The starting design is a 92-residue helical minibinder directed at an isochorismatase-like domain-containing protein from Lactococcus. The target sequence shown may be a single domain of that protein.

Target: MTKALLVIDLQNGVGPLFEFEKIIQNINQRICEFREKAEPIIFIQHQSVGLAEGSEPWQFVSELAIKPDDIVIAKTQGNAFYKTELKQTLDNLGIDALEICGAQTEYCVDATVKAAYYAGYQISVTPNAFSTVDTQEFPASKINKFYWGMWSWLSESSPLV

Starting design: RRSELLERYEAFFEEAEDAAEILYRLRDYNSFFREFYDFFRDVRERARDLYDRARDDGEDYDDELERYLTSLRLFIDFAVDVEAIYEYKERR

Co-folded model of the target and the binder:
């Protein structure tokens, strides 16, 4: 089982993320652990009207422990596999398991987790290393909790019966 | 804008009722689904109250309706995803 860490959309214009300081610390710790084992790390960078390539909002947050030689894959849709080099990059690295973290929980993280699962990867989501923005009607804490529950259920081998 | 918004809400309530049935059926499968079902029920009740007030009272609610409609679509999408996962796992 060859595993890669997938770090999704930790960019200046993505947020403000609920508990950002906590989740960025957890993400950087996991990056450090993957580097120590020489396991691949892939950074995903979203592009959209509000995240134009080269703009300040598009840039990675300064807190992120990314290095100049790290693999970065640009995307324009929530699903990081859709019309990107991600599948080919993973094939070239011989990856069959993905650990996923980043933002936003209910959008790009969820879309990518599900795409990876149905494509046959073993998936896990880094605990306490994903988040989204608060809304009055649906607090980020609830979104994070409910999506964590769903992803945990998704990765279980057991039948529901 | 307002007529279109209220029409979207009427369609929303149909979808929300279908989503509530999915979540009810699976609510005891694990603790997260039960908590989500209870939360979704409370949110649906607030949305209906907001819709009724907006229908009766006027424009002061349009921006609130848009924000709330966006949030509630997430609940519906979550329920649909849960059902899709259930069906996938049942076939295995």
């Amino acid at each position: 089982m060859t595993k890669a860490l997938l770090v999704i959309d930790l960019q200046n214009g993505v947020g403000p993320l609920f508990e950002f300081e906590k989740i960025i610390q957890n993400i950087n710790q996991r990056i450090c652990e993957f580097r120590e084992k020489a396991e691949p790390i892939i950074f995903i960078q979203h592009q959209s009207v509000g995240l134009a390539e080269g703009s300040e909002p598009w840039q990675f947050v300064s807190e992120l422990a990314i290095k100049p030689d790290d693999i970065v894959i640009a995307k324009t849709q929530g699903n990081a596999f859709y019309k990107t080099e991600l599948k080919q990059t993973l094939d070239n690295l011989g990856i069959d398991a993905l650990e996923i973290c980043g933002a936003q929980t209910e959008y790009c993280v969820d879309a990518t987790v599900k795409a990876a699962y149905y494509a046959g990867y073993q998936i896990s989501v880094t605990p306490n290393a994903f988040s989204t923005v608060d809304t009055q009607e649906f607090p980020a804490s609830k979104i994070n909790k409910f999506y964590w529950g769903m992803w945990s259920w998704l990765s279980e081998s057991s039948p529901l019966v | 804008r307002r007529s279109e918004l209220l029409e979207r809400y009427e369609a929303f309530f149909e979808e929300a009722e279908d989503a509530a049935e999915i979540l009810y059926r699976l609510r005891d499968y694990n603790s997260f689904f039960r908590e989500f079902y209870d939360f979704f029920r409370d949110v649906r009740e607030r949305a209906r109250d907001l819709y009724d007030r907006a229908r009766d009272d006027g424009e002061d609610y349009d921006d609130e309706l848009e924000r709330y409609l966006t949030s509630l679509r997430l609940f519906i999408d979550f329920a649909v995803d849960v059902e899709a996962i259930y069906e996938y796992k049942e076939r295995r």

The binder meets the target mainly through its second and third helices. From helix 2, F32, F36 and F39 lie along the target helix that carries K142, K145, F146 and G149, while E35 forms salt bridges with K142 and K145. From helix 3, L74, F75 and F78 cover a mostly hydrophobic patch that includes the target's F138, I143, F146, Y147 and M150. The target's W153 is surrounded by the binder's Y29, F33, V82, I85, Y86 and K89. Near the end of helix 3, D81 pairs with the target's K114, and Y88 rests against Y117 and Y118.

Nothing here has been tested at the bench: the structures and all effects on binding are a model's predictions. Each variant is made from the working design, the best one so far, and is compared with it.

A84P ranks far worse than the starting design. A84 has no steady contact with the target, but it lies within helix 3, between the interface residues D81 and I85. Proline lacks the amide hydrogen needed for a helical hydrogen bond and tends to kink a helix, so it probably disturbs the support for a whole row of contacts. The model cannot place this variant on the target with confidence, and the alanine stays.

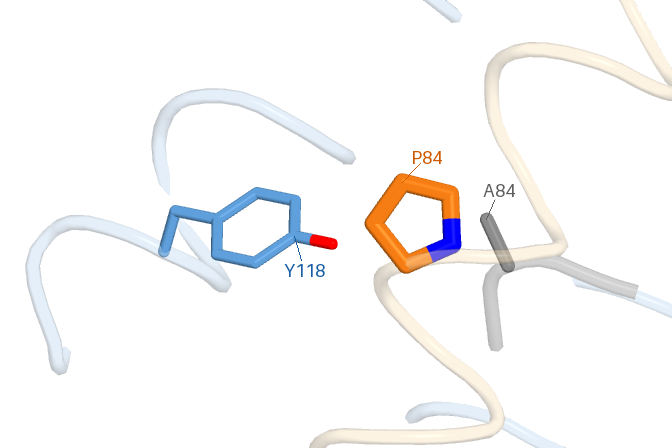
The A84P site near the target's Y118, with the old side chain in gray, the new one in orange and target residues in blue. Each close-up shows one of several predicted models, with close polar atoms joined by dashes; a bond that most other predictions lack is treated as absent in the text.

R67Y ranks about level with the working design. R67, on helix 3, only grazes the target loop at Q136 and E137. The tyrosine makes a hydrogen bond to the backbone of Q136, and the binder's R46 picks up a salt bridge with E137. Polar contacts at the rim of an interface compete with water, which may be why these bring no net gain. The change is not kept.

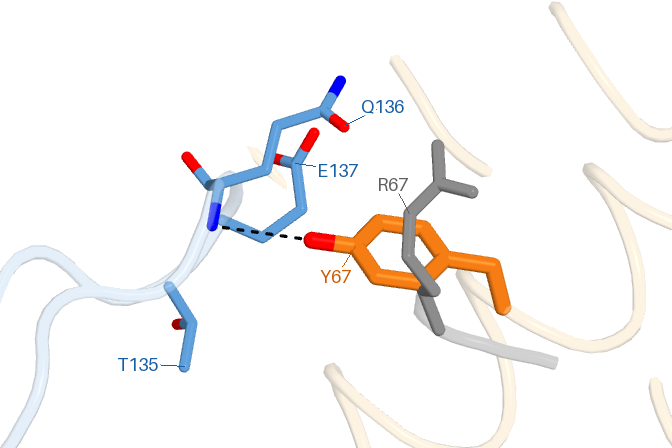
R67Y beside the target's T135, Q136 and E137.

With F75Y, predicted binding is essentially unchanged. The phenylalanine, on helix 3, lies against the target's F138, and the tyrosine does the same. The added hydroxyl seems to be accommodated without finding a partner on the target, so the working design retains F75.

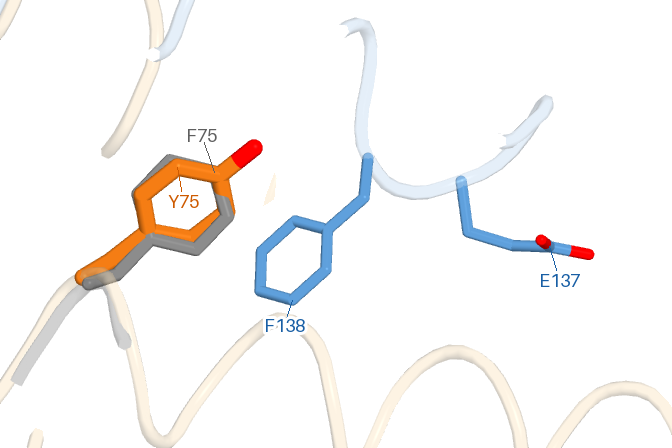
F75Y with the target's E137 and F138.

E35V is a poorer predicted binder. The glutamate on helix 2 does two jobs: its carboxylate pairs with the target's K142 and K145, and its side chain lies against K145 and F146. Valine keeps only the contact with F146, and farther away the binder's K89 loses touch with L154. The likely cost is that two positive charges on the target are left without their acidic partner. E35 is retained.

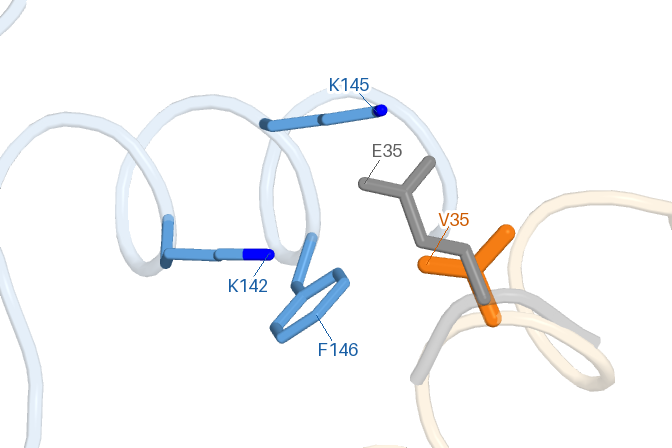
E35V and the target's K142, K145 and F146.

Predicted binding is much weaker with L74A. The leucine extends from helix 3 to the target's E106, F138 and I143, whereas alanine reaches only F138. The contact between the binder's K89 and L154 is lost here too. Cutting a leucine back to a methyl group probably leaves a gap in the hydrophobic packing, and the size of the penalty suggests that L74 is an anchor. It stays in place.

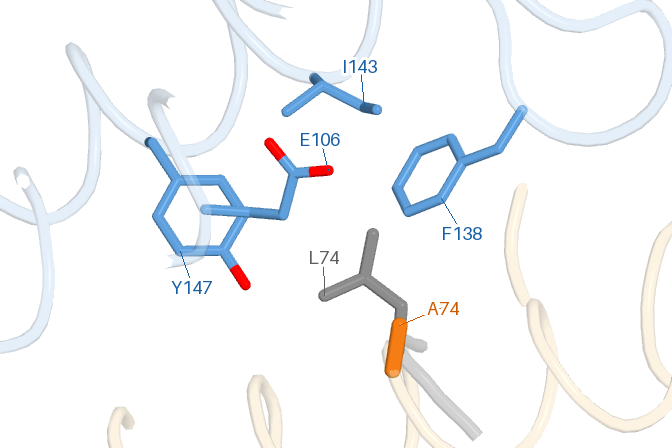
L74A among the target's E106, F138, I143 and Y147.

S71L ranks worse. S71, about a turn before L74, makes only glancing contact with the target's T135, E137 and F138. Leucine does settle against F138, but other contacts shift: L74 loses I143, E35 loses its salt bridge with K142, and F32 trades K145 for F146. The larger side chain appears to make its own contact at the expense of the fit elsewhere, and the serine is kept.

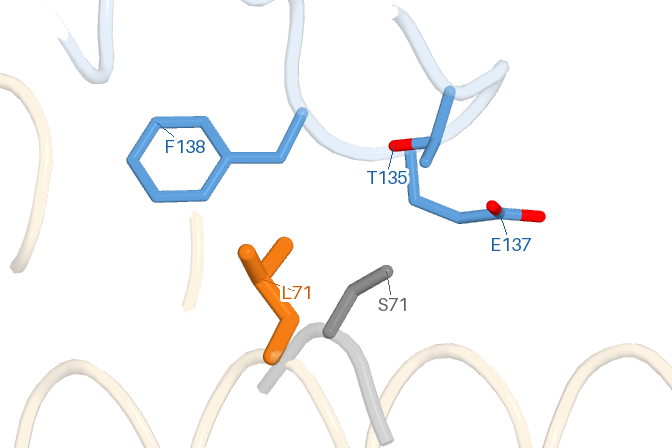
S71L next to the target's T135, E137 and F138.

D81Y is a far poorer predicted binder. D81, on helix 3, lies close to the target's D110, a like charge, which might make it look worth replacing. However, it also rests against K114 and forms a salt bridge with it. Tyrosine removes the charge and adds a large ring, and the model no longer finds a reliable binding arrangement. The lost ion pair, crowding or both could be responsible. The aspartate remains.

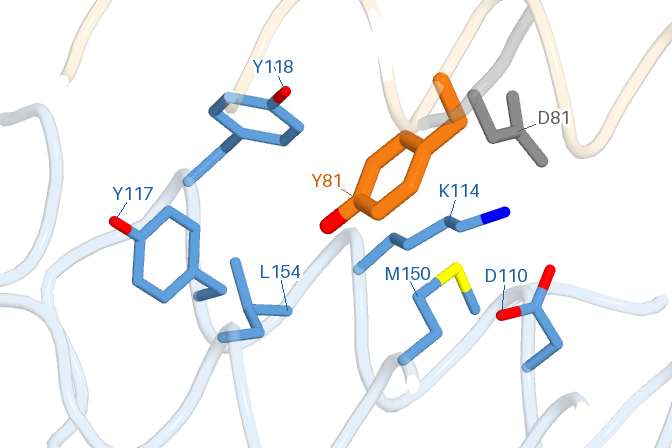
D81Y with the target's D110, K114, Y117, Y118, M150 and L154.

F32V ranks better and becomes the working design. On helix 2, the phenylalanine lies against the target's K145, W148 and G149, while the valine sits on F146 and G149. Because glycine has no side chain, the target helix can be approached closely at this point. A compact hydrophobic group may fit there more snugly than an aromatic ring, even though it gives up the reach to W148.

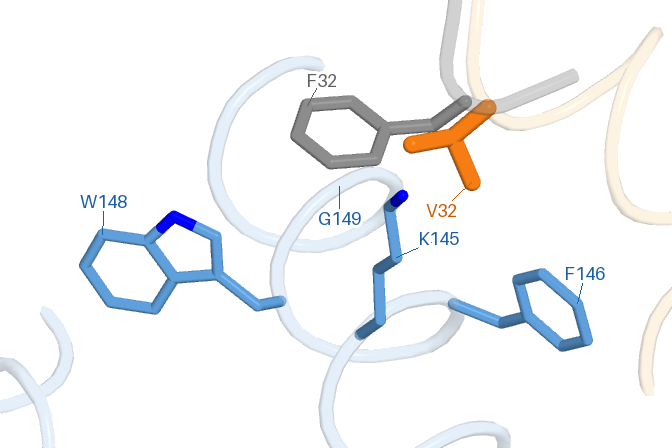
F32V against the target's K145, F146, W148 and G149.

Adding F75M makes predicted binding stronger. In the working design, which now has V32, F75 no longer holds a steady contact with the target. Methionine restores the contact with F138, plausibly because its flexible chain can adjust where a rigid ring cannot. That would fit the neutral result for tyrosine, although F75Y was made before V32 was present. The binder's K89 again loses L154, so that loss alone need not signal a poorer design. M75 is carried forward.

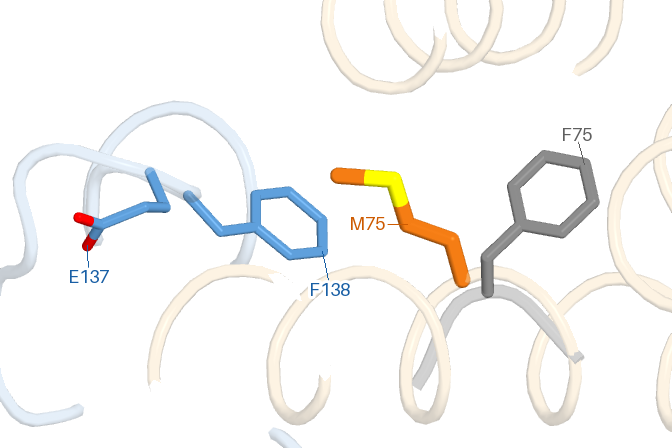
F75M beside the target's E137 and F138.

F33V makes little difference to the ranking. F33, on helix 2, rests on the target's W153, which the shorter valine scarcely reaches. Elsewhere, K89 regains L154 and hydrogen-bonds to its backbone, while N30 loses a hydrogen bond to the backbone of G149 and V82 loses M150. These gains and losses may roughly cancel. The benefit of valine at position 32 does not extend to its neighbor, and F33 stays.

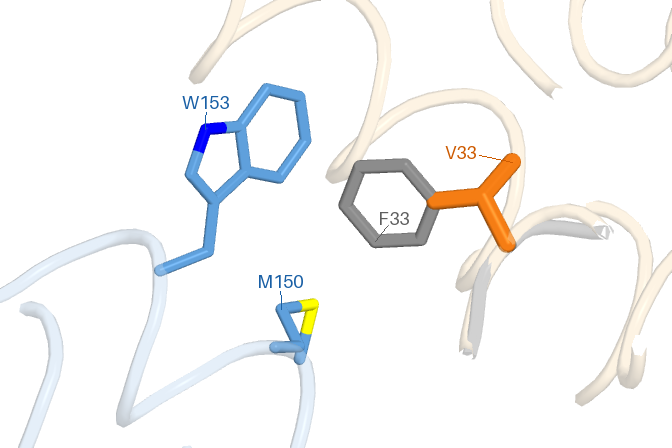
F33V with the target's M150 and W153.

Y29E+Y88H is a better predicted binder, and both changes enter the working design. At the end of helix 1, E29 touches the target's W153, as the tyrosine did. On helix 3, H88 keeps the contacts with Y117 and Y118 using a smaller, more polar ring. The binder's R92 gains a contact with V161, while N30 loses its hydrogen bond to the backbone of G149 and F36 loses F138. These contacts offer no clear explanation for the improvement, and because neither change is made alone, the credit belongs to the pair.

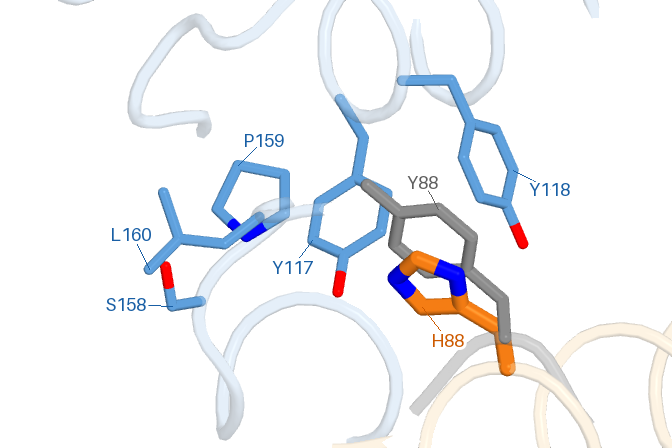
Y88H with the target's Y117, Y118, S158, P159 and L160.

Y86S leaves predicted binding about where it was. Both the tyrosine and the serine touch the target's W153 from helix 3, although the variant loses the contact between R92 and V161. With several other binder residues around W153, a large ring at position 86 appears to be dispensable. Removing it brings no advantage either, so Y86 is retained.

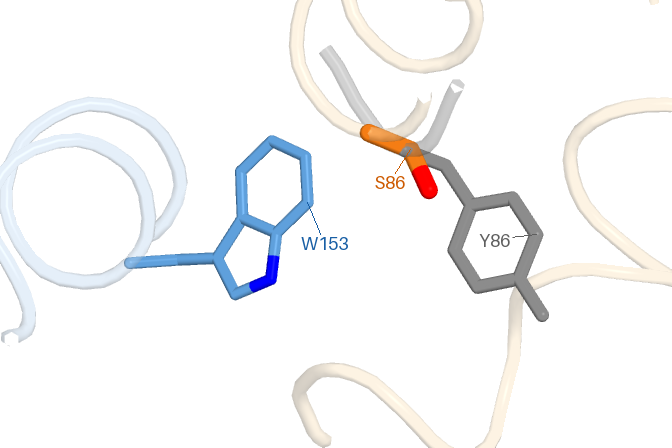
Y86S beside the target's W153.

R67G+S71A ranks about the same as the working design. In that design, R67 lies against the target's E137 and forms a salt bridge with it. Glycine gives up nearly all of this contact, while alanine at position 71 moves onto E137, which the serine only brushed. One change could be offsetting the other. Still, the result agrees with R67Y in suggesting a tolerant position 67, and it hints that a small side chain suits position 71 better than leucine does. Neither change is adopted.

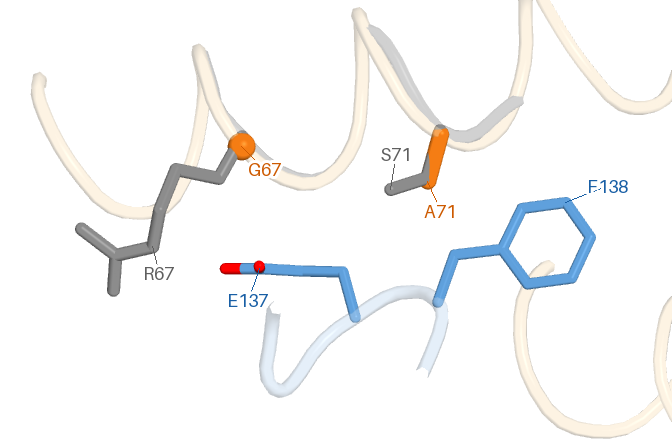
R67G+S71A with the target's E137 and F138.

N30A has no clear effect on predicted binding. N30 lies in the loop between helices 1 and 2 and touches the target's W153. Alanine preserves that contact, while R92 loses V161. The asparagine's amide group seems to contribute little in this setting, but with nothing gained the working design is unchanged.

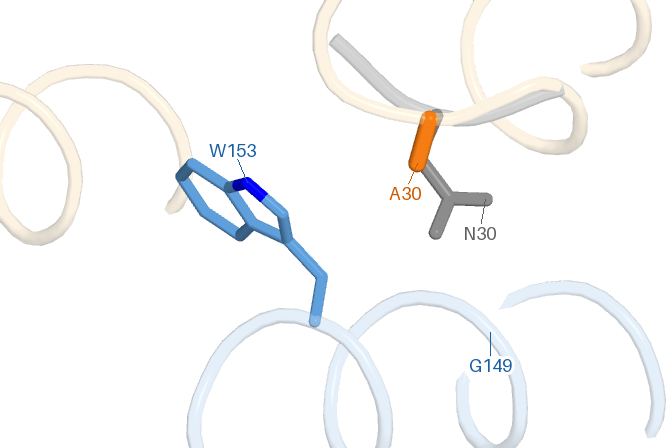
N30A near the target's G149 and W153.

K89F is neither a better nor a poorer predicted binder. Near the end of helix 3, the lysine lies against the target's W153 and hydrogen-bonds to its backbone and to S157. Phenylalanine cannot make those bonds and instead lies against W153 and L154. In addition, N30 recovers its hydrogen bond to the backbone of G149, and F36 regains F138. Hydrophobic contact appears to substitute about evenly for the polar bonds, and K89 is kept.

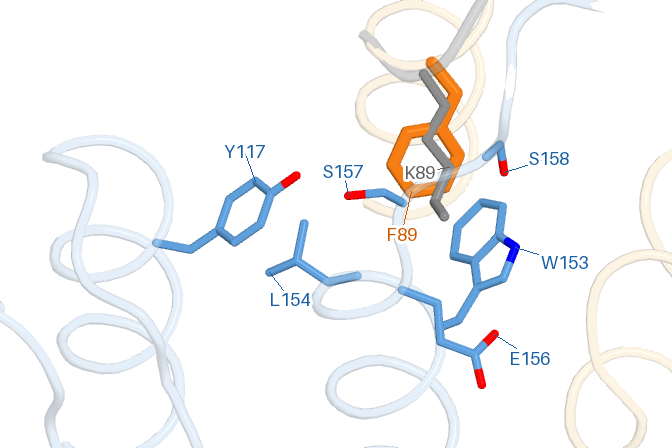
K89F with the target's Y117, W153, L154, E156, S157 and S158.

F36W gives weaker predicted binding. F36, on helix 2, sits on the target's F146, and the tryptophan spans both F146 and F138. N30 gains the hydrogen bond to the backbone of G149, and R92 loses V161. The contacts alone do not account for the decline, since the same shifts at N30 and R92 occur in neutral variants. One possibility is that the larger ring strains the packing around F146, where F39 and F78 also converge. The phenylalanine stays.

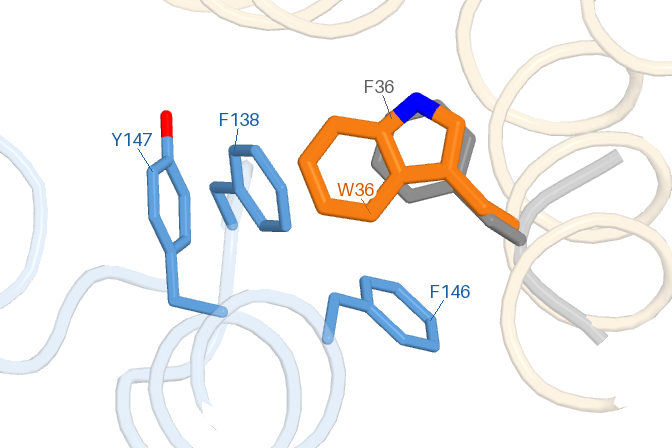
F36W among the target's F138, F146 and Y147.

The ranking hardly moves with R92Q. R92, the binder's C-terminal residue, touches the target's V161, whereas glutamine makes no lasting contact. Chain ends are often mobile, and this contact has already disappeared in other variants without a penalty, so it probably contributes little. The change is set aside.

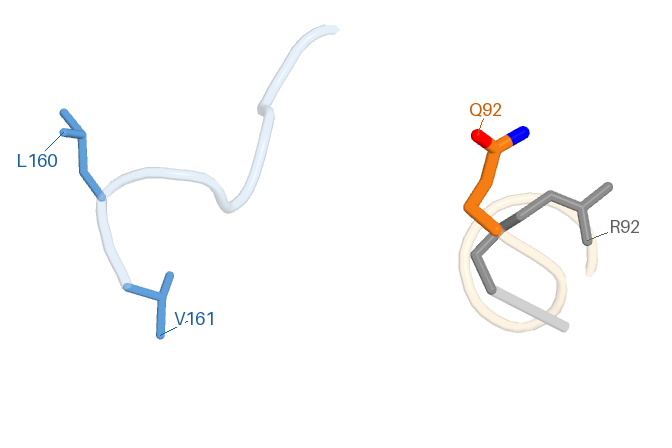
R92Q beside the target's L160 and V161.

N30V also ranks on a par with the working design. Valine touches the target's W153 from the loop, as asparagine and alanine do, and the contact between R92 and V161 again drops out. Position 30 seems to accept small polar and nonpolar side chains about equally, so N30 remains.

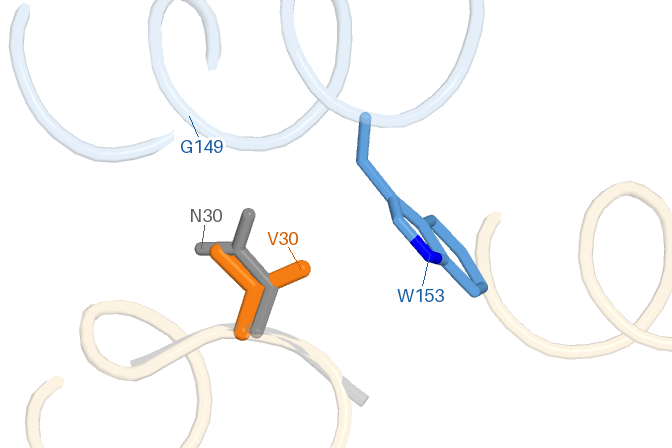
N30V near the target's G149 and W153.

The best design overall carries Y29E+F32V+F75M+Y88H. It ranks far better than the starting design, and the model is confident of its interface.

Final design: RRSELLERYEAFFEEAEDAAEILYRLRDENSVFREFYDFFRDVRERARDLYDRARDDGEDYDDELERYLTSLRLMIDFAVDVEAIYEHKERR

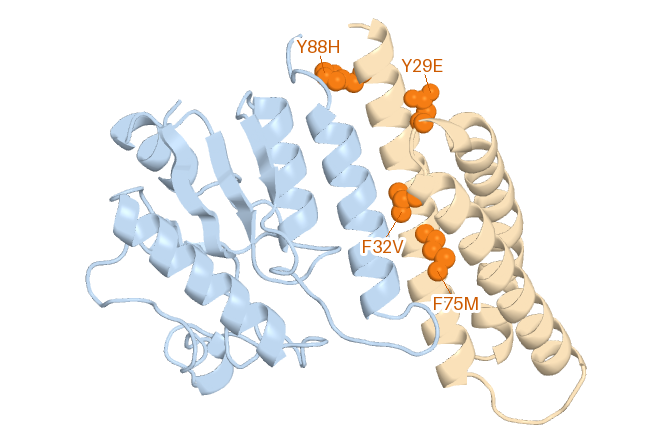
The whole final complex, with the target in pale blue, the binder in pale orange and the side chains that differ from the start as orange spheres.

For this target, the predictions favor an unbroken helix 3 and closely fitted hydrophobic side chains over the surface running from F138 through F146 and M150 to W153. The binder does best with leucine reaching toward F138 from position 74, flexible methionine beside it at 75, compact valine facing G149 at 32, and phenylalanine rather than tryptophan on F146 at 36. F39, F78, V82 and I85 complete this surface, although they were not varied. Acidic side chains are favored at 35, opposite the target's K142 and K145, and at 81, opposite K114. Glutamate at 29 and histidine at 88 are favored as a pair, while positions 30, 33, 67, 86, 89 and 92 tolerate the replacements tried.

The predictions argue against proline within helix 3, trimming L74, exchanging either E35 or D81 for the uncharged residues tried, and adding bulk at positions 36 and 71. Across this surface, they favor a side chain that fits its space over one that merely touches more of the target.